Engineer: The target is a thioester dehydrase from Sutterellaceae: MSQILNPGKPELFLPQRPPMLLVSRILEFTEDDVIAEADSKILEPFRRPDGRLPETLCIEMMAQAVGAWAGYWRQQDKSDKPEDEKDAPIGYLLSARNLKIEVPVIPEGKTFRITMHREVYEGPIGSFAGEMKDGDTLIATGRVSVYQPSNKEYRELFGGKAA

The starting design is an 87-residue minibinder: MDYRIKIIKLRMAFDELVPQMQSGGMWESLPEDEQKEFIELYLEVRRLKLKFIQAIDNGGEEEEIERVREKAKKAIEKMRRFVEKRR

Backbone model:
Amino acid sequence: MSQILNPGKPELFLPQRPPMLLVSRILEFTEDDVIAEADSKILEPFRRPDGRLPETLCIEMMAQAVGAWAGYWRQQDKSDKPEDEKDAPIGYLLSARNLKIEVPVIPEGKTFRITMHREVYEGPIGSFAGEMKDGDTLIATGRVSVYQPSNKEYRELFGGKAA
Amino acid sequence: MDYRIKIIKLRMAFDELVPQMQSGGMWESLPEDEQKEFIELYLEVRRLKLKFIQAIDNGGEEEEIERVREKAKKAIEKMRRFVEKRR
């Protein structure tokens, strides 16, 4: 039942960097949850001519929040298990379902709150429900499934230098 | 047909390219029009990857799923050529 407040910059937990880093701050990790924030200004490179936030970018913002959560807990793994059995440093989006964008225009000078909750874990796949809000205003909701391979699984699936 | 592996491999090919554009100050040194071009390539790849995942989730025809996958691979290759020209 760990609640980790203000665990550090997203760069500590994620490989992405600006402008492809779409999370500005992490507010909280728990065993099954992450609360993150994204300042609307980091989304400006992606703003469409009509002011819209691309659907796929909403999904990536949610996926990065989950990725930061996974990265944190991977770093906390102090177990004696072999390195091959520990989580690889990256997870993969397998599905994105029920994405609904309620307010598609990116506001100026605002901060989105991203909340992701792990509803199901059937290892190595976790299913998360998420939402993005501007204050009390719901911006988007969606569900994502993420595959978190072990280091061994990562090498077996990808170590052959797939083109 | 297990599409899970195909989804992951497509994601890996894309994920290799984004960090290359972000390393060593490369992104910051690109002219503005080239930054905008990369953003469009990036968004197009993400659009096609999502379309691929959704085609699988909706139980689409195998031929359509593979057609979308091939489009995603071509978009990734276009992005790869963009990145490689600038390294």

How does it sit?

Analyst: Every structure and outcome here is computed rather than measured. The binder's first helix lies against the target's Y92, L94 and F158 and reaches the R17–M20 loop. Its second runs from the target's P45 and F46, past E60, to R97.

Engineer: Binder D15 only grazes the target's Y92. Rate D15N for binding.

Analyst: Most likely neutral, by prediction. Asparagine makes no steady contact, so the charge here seems unimportant. The starting design remains the current lead.

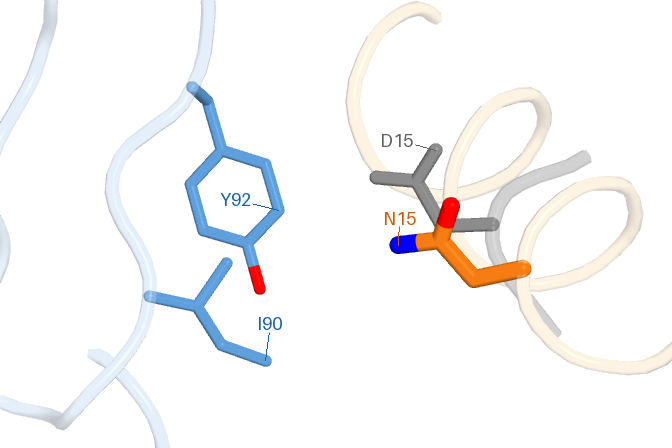
D15N near target I90 and Y92, with the old side chain gray, the new one orange and target residues blue. The close-ups each come from a single predicted structure, whose polar contacts are dashed; only those that persist from model to model count as bonds in the text.

Engineer: Binder I39 rests on target P45 and F46, and binder L50 on E55, T56 and I59. Does binding rise with I39L and L50F?

Analyst: No, it is predicted to fall. L39 adds target P19, F50 trades E55 for A96, and binder R46 slips off T56. The ring may be too bulky, but the changes aren't separated.

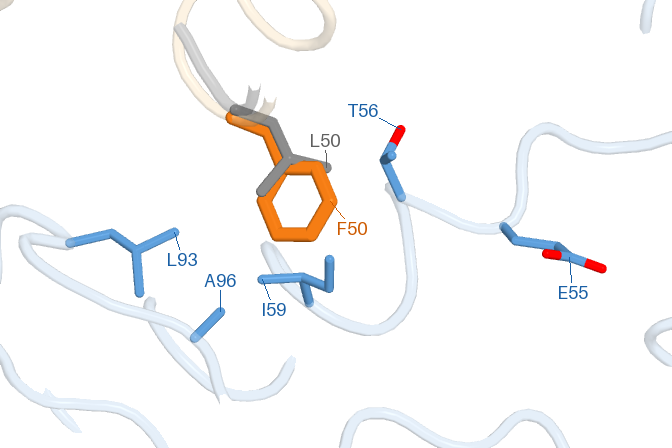
L50F with target E55, T56, I59, L93 and A96.

Engineer: Binder Y42 lies against target M20 and F46. How does Y42I look?

Analyst: Poor; modelled binding deteriorates. Isoleucine keeps both partners, but binder Q22 and F38 lose M20. Disturbed packing around that methionine may contribute.

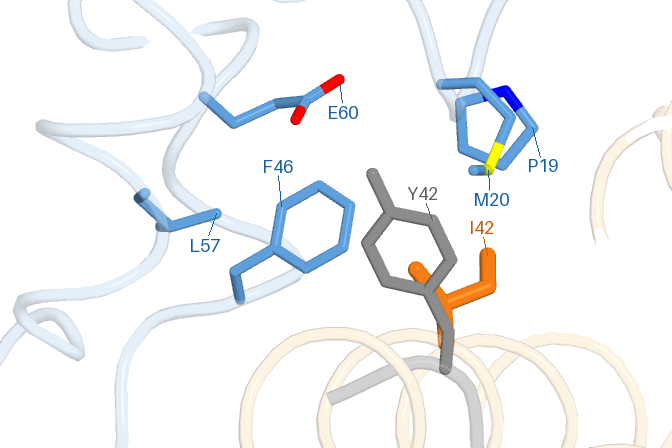
Y42I with target P19, M20, F46, L57 and E60.

Engineer: Rate I39V with L50F, at those same sites beside target F46 and I59.

Analyst: Probably harmful, in the prediction. The shorter V39 loses target P45, and F50 shifts as before. Both weaker pairs share L50F, which makes it the suspect without isolating it.

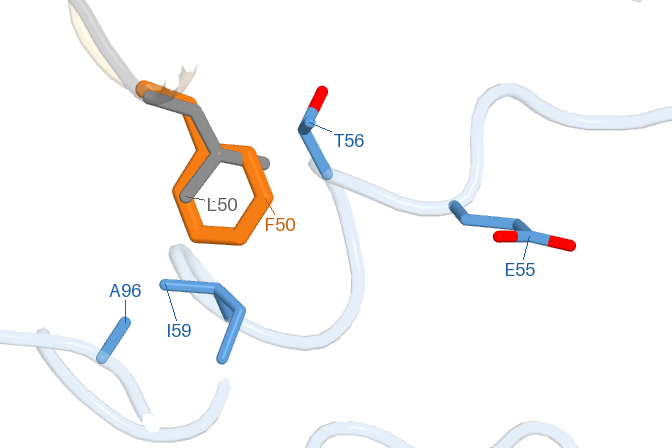
L50F with target E55, T56, I59 and A96.

Engineer: Binder M12 touches target Y92, Y154 and F158. Binder R46 touches T56 and forms a salt bridge with E60. Do M12H and R46Y raise binding?

Analyst: Yes, predicted binding rises, and this variant becomes the current lead. H12 keeps its aromatic neighbors and adds a hydrogen bond to Y92. Y46 replaces the salt bridge with a hydrogen bond to E60. Each ring offers packing plus a polar group, which may explain the gain, though neither earns separate credit.

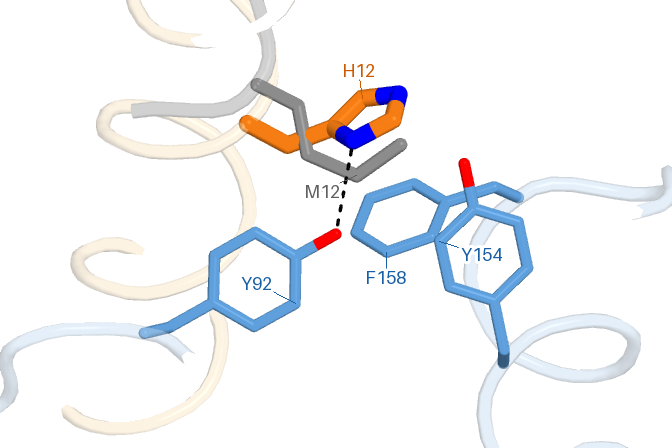
M12H with target Y92, Y154 and F158.

Engineer: In this lead, binder R11 touches target Y92 and pairs with E60's charge. How does R11Q look?

Analyst: Promising: computed binding improves, so it joins the current lead. Glutamine gives up the salt bridge, keeps Y92, and packs against target L93 while hydrogen bonding to its backbone. A shorter side chain without the positive charge may fit this strand better.

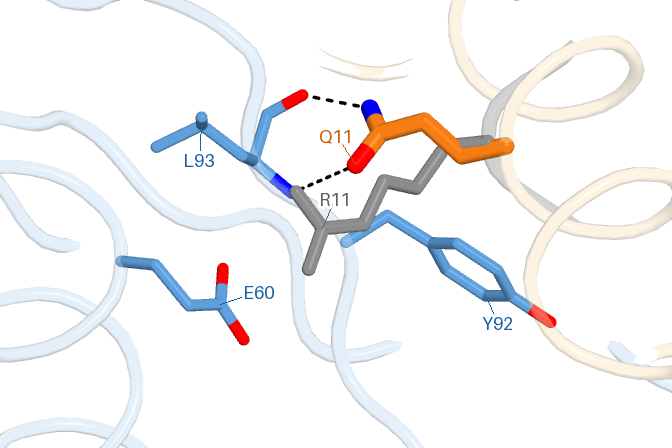
R11Q with target E60, Y92 and L93.

Engineer: Rate I39L alone, where the binder's isoleucine meets target P45 and F46.

Analyst: Neutral is the expectation, so it isn't kept. Leucine also reaches target P19 and M20, without evident benefit. That points further toward L50F in the earlier pair, although the lead has since changed.

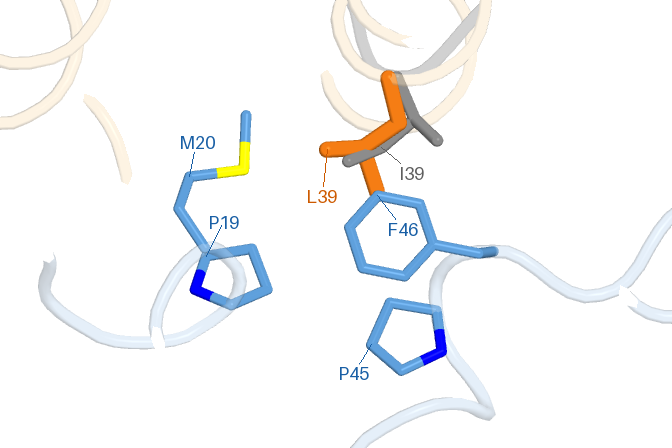
I39L with target P19, M20, P45 and F46.

Engineer: Binder K9 only brushes target L157 and F158. Does binding rise with K9F added alongside I39L?

Analyst: No, it stays flat in the model. F9 settles against both residues and L39 spreads as before. These patches may gain little from extra hydrophobic contact.

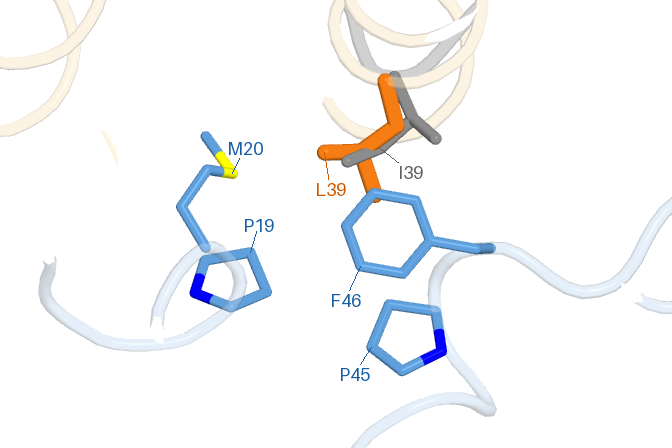
I39L with target P19, M20, P45 and F46.

Engineer: Binder I8 nestles among target Y92, L94, Y147 and F158, while binder E40 has no steady partner. How do I8V and E40A look?

Analyst: Unremarkable, with predicted binding unchanged. Valine loses L94 but holds the aromatics, which may suffice. A40 stays clear of the target.

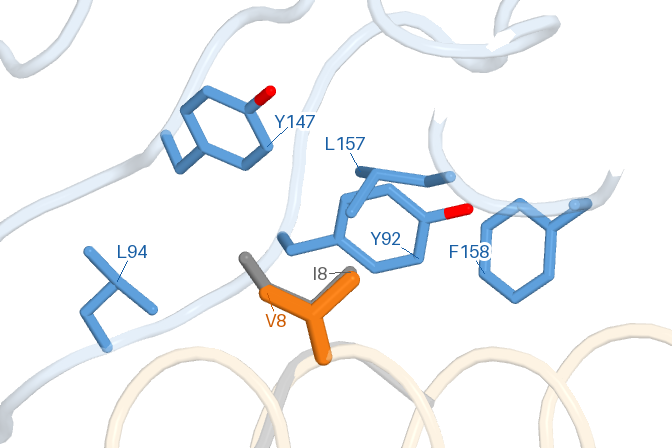
I8V with target Y92, L94, Y147, L157 and F158.

Engineer: Binder Y42 covers target M20 and F46, and binder L43 touches F46 and P54. Rate Y42E with L43D.

Analyst: Most likely harmful, as modelled. Both keep those neighbors, and D43 even gains a salt bridge to target R48, but binder Y46 loses its hydrogen bond to E60. Carboxylates are costly to strip of water, so putting them on this hydrophobic patch plausibly outweighs the new bridge.

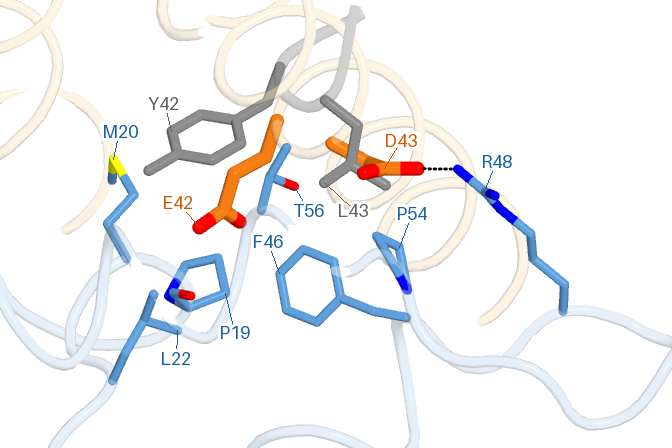
L43D and Y42E with target P19, M20, L22, F46, R48, P54 and T56.

Engineer: Take binder I8 in its aromatic cluster and D15 at the edge of target Y92. Do I8S and D15I raise binding?

Analyst: No, computed binding holds level. Serine keeps only Y92, while I15 picks up target I90 and Y92. The new packing may offset the loss, or position 8 may matter less than it appears.

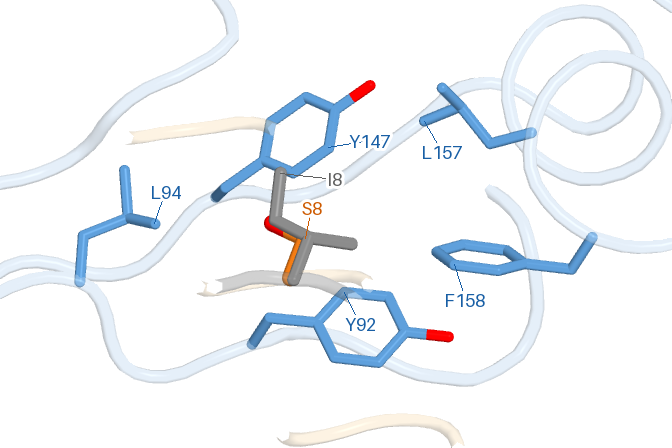
I8S with target Y92, L94, Y147, L157 and F158.

Engineer: Binder R47 makes no lasting target contact. How does R47A look?

Analyst: Unremarkable; no shift in binding is predicted. Alanine makes none either, as suits a position outside the interface.

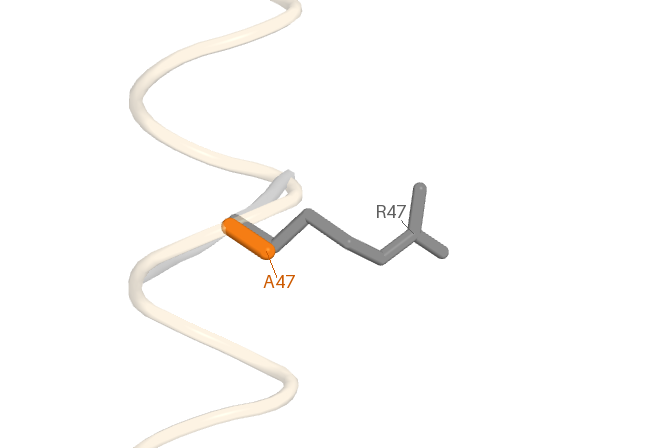
R47A, with no target residue close enough to draw.

Engineer: Binder Q22 hydrogen bonds to the backbone of target R17 and P18, and I39 sits on P45 and F46. Rate Q22V with I39M.

Analyst: Probably neutral, computationally. Valine cannot make those bonds, but both new side chains reach target P19 and M20, and M39 keeps the old partners. Hydrophobic packing may compensate.

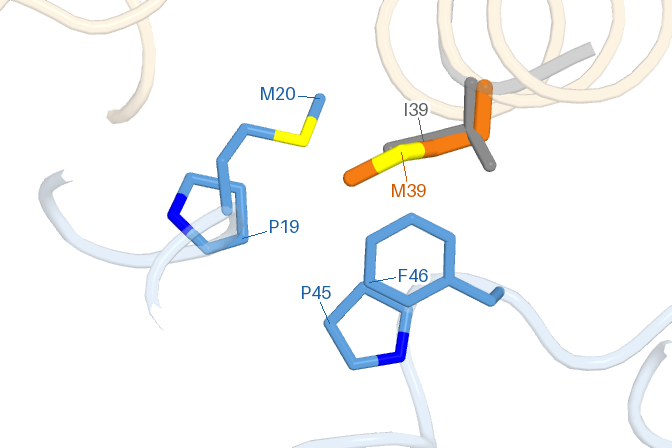
I39M with target P19, M20, P45 and F46.

Engineer: Does binding rise with K9F alone, where the binder's lysine skims target L157 and F158?

Analyst: No, the prediction stays flat. The ring again lies against both, suggesting this edge contributes little.

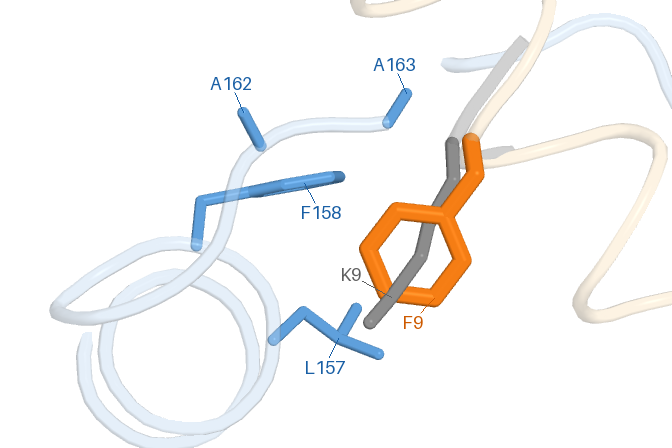
K9F with target L157, F158, A162 and A163.

Engineer: How does Y42V look, at the binder's tyrosine on target M20 and F46?

Analyst: Unremarkable, with modelled binding about the same. Valine loses F46 and binder Y46 loses its hydrogen bond, while binder K49 gains a salt bridge to target E60. So the ring at 42 isn't indispensable, and the contacts don't clearly explain why isoleucine fares worse on the starting design.

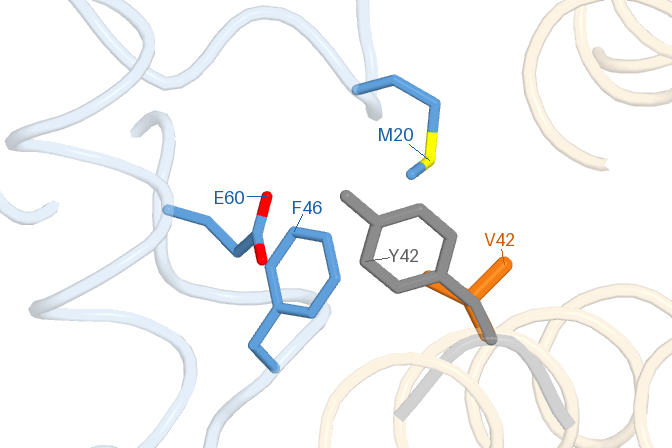
Y42V with target M20, F46 and E60.

Engineer: Binder Q11 touches target Y92 and bonds to L93's backbone, and binder L43 meets F46 and P54. Rate Q11E with L43M.

Analyst: Expected to be neutral. E11 retains only Y92, while M43 extends to target L57. Either methionine compensates, or shedding arginine matters more at 11 than the backbone bond does.

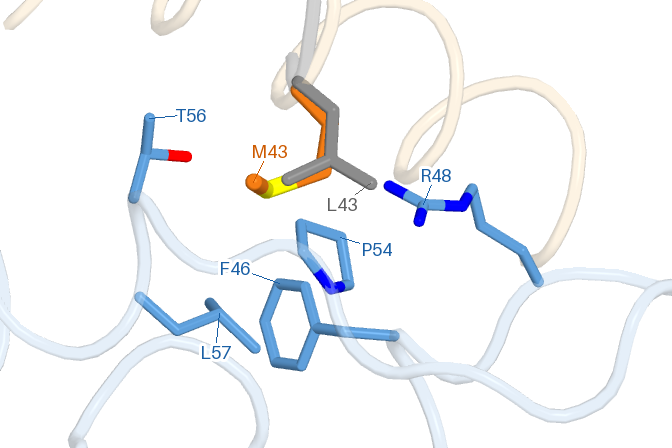
L43M with target F46, R48, P54, T56 and L57.

Engineer: Binder D57 touches target S95 and forms a salt bridge with R97. Does binding rise with D57E plus I39L, beside P45 and F46?

Analyst: No, predicted binding is level. E57 exchanges the bridge for hydrogen bonds to S95 and the backbone of A96, apparently an even trade. L39 adds target M20.

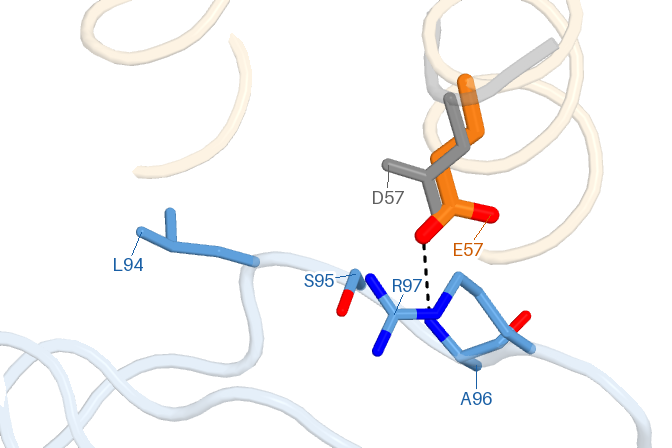
D57E with target L94, S95, A96 and R97.

Engineer: Which design comes out best overall?

Analyst: The one carrying M12H, R46Y and R11Q, with a confidently modelled interface and better predicted binding than the start: MDYRIKIIKLQHAFDELVPQMQSGGMWESLPEDEQKEFIELYLEVYRLKLKFIQAIDNGGEEEEIERVREKAKKAIEKMRRFVEKRR

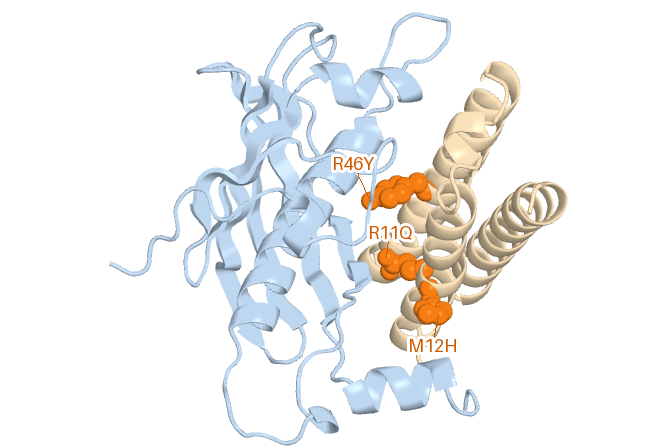
The final complex, target pale blue and binder pale orange, with side chains that differ from the start as orange spheres.

Engineer: What does this target want from a binder?

Analyst: The predictions favor side chains that combine packing with hydrogen bonding: glutamine at binder 11 against the target's Y92–L93 strand, and, judged as a pair, histidine at 12 beside Y92 and tyrosine at 46 facing E60. Both arginines they replace can give up their salt bridges.

Around target P19, M20, P45 and F46, the predictions favor largely hydrophobic side chains at binder 39, 42 and 43, with leucine at 50 against T56 and I59. Binder 8, 22 and 57 complete the interface but tolerate the substitutions tried, and extra bulk at 9 brings no modelled gain. They argue against acids at 42 and 43 together, isoleucine at 42, and probably phenylalanine at 50.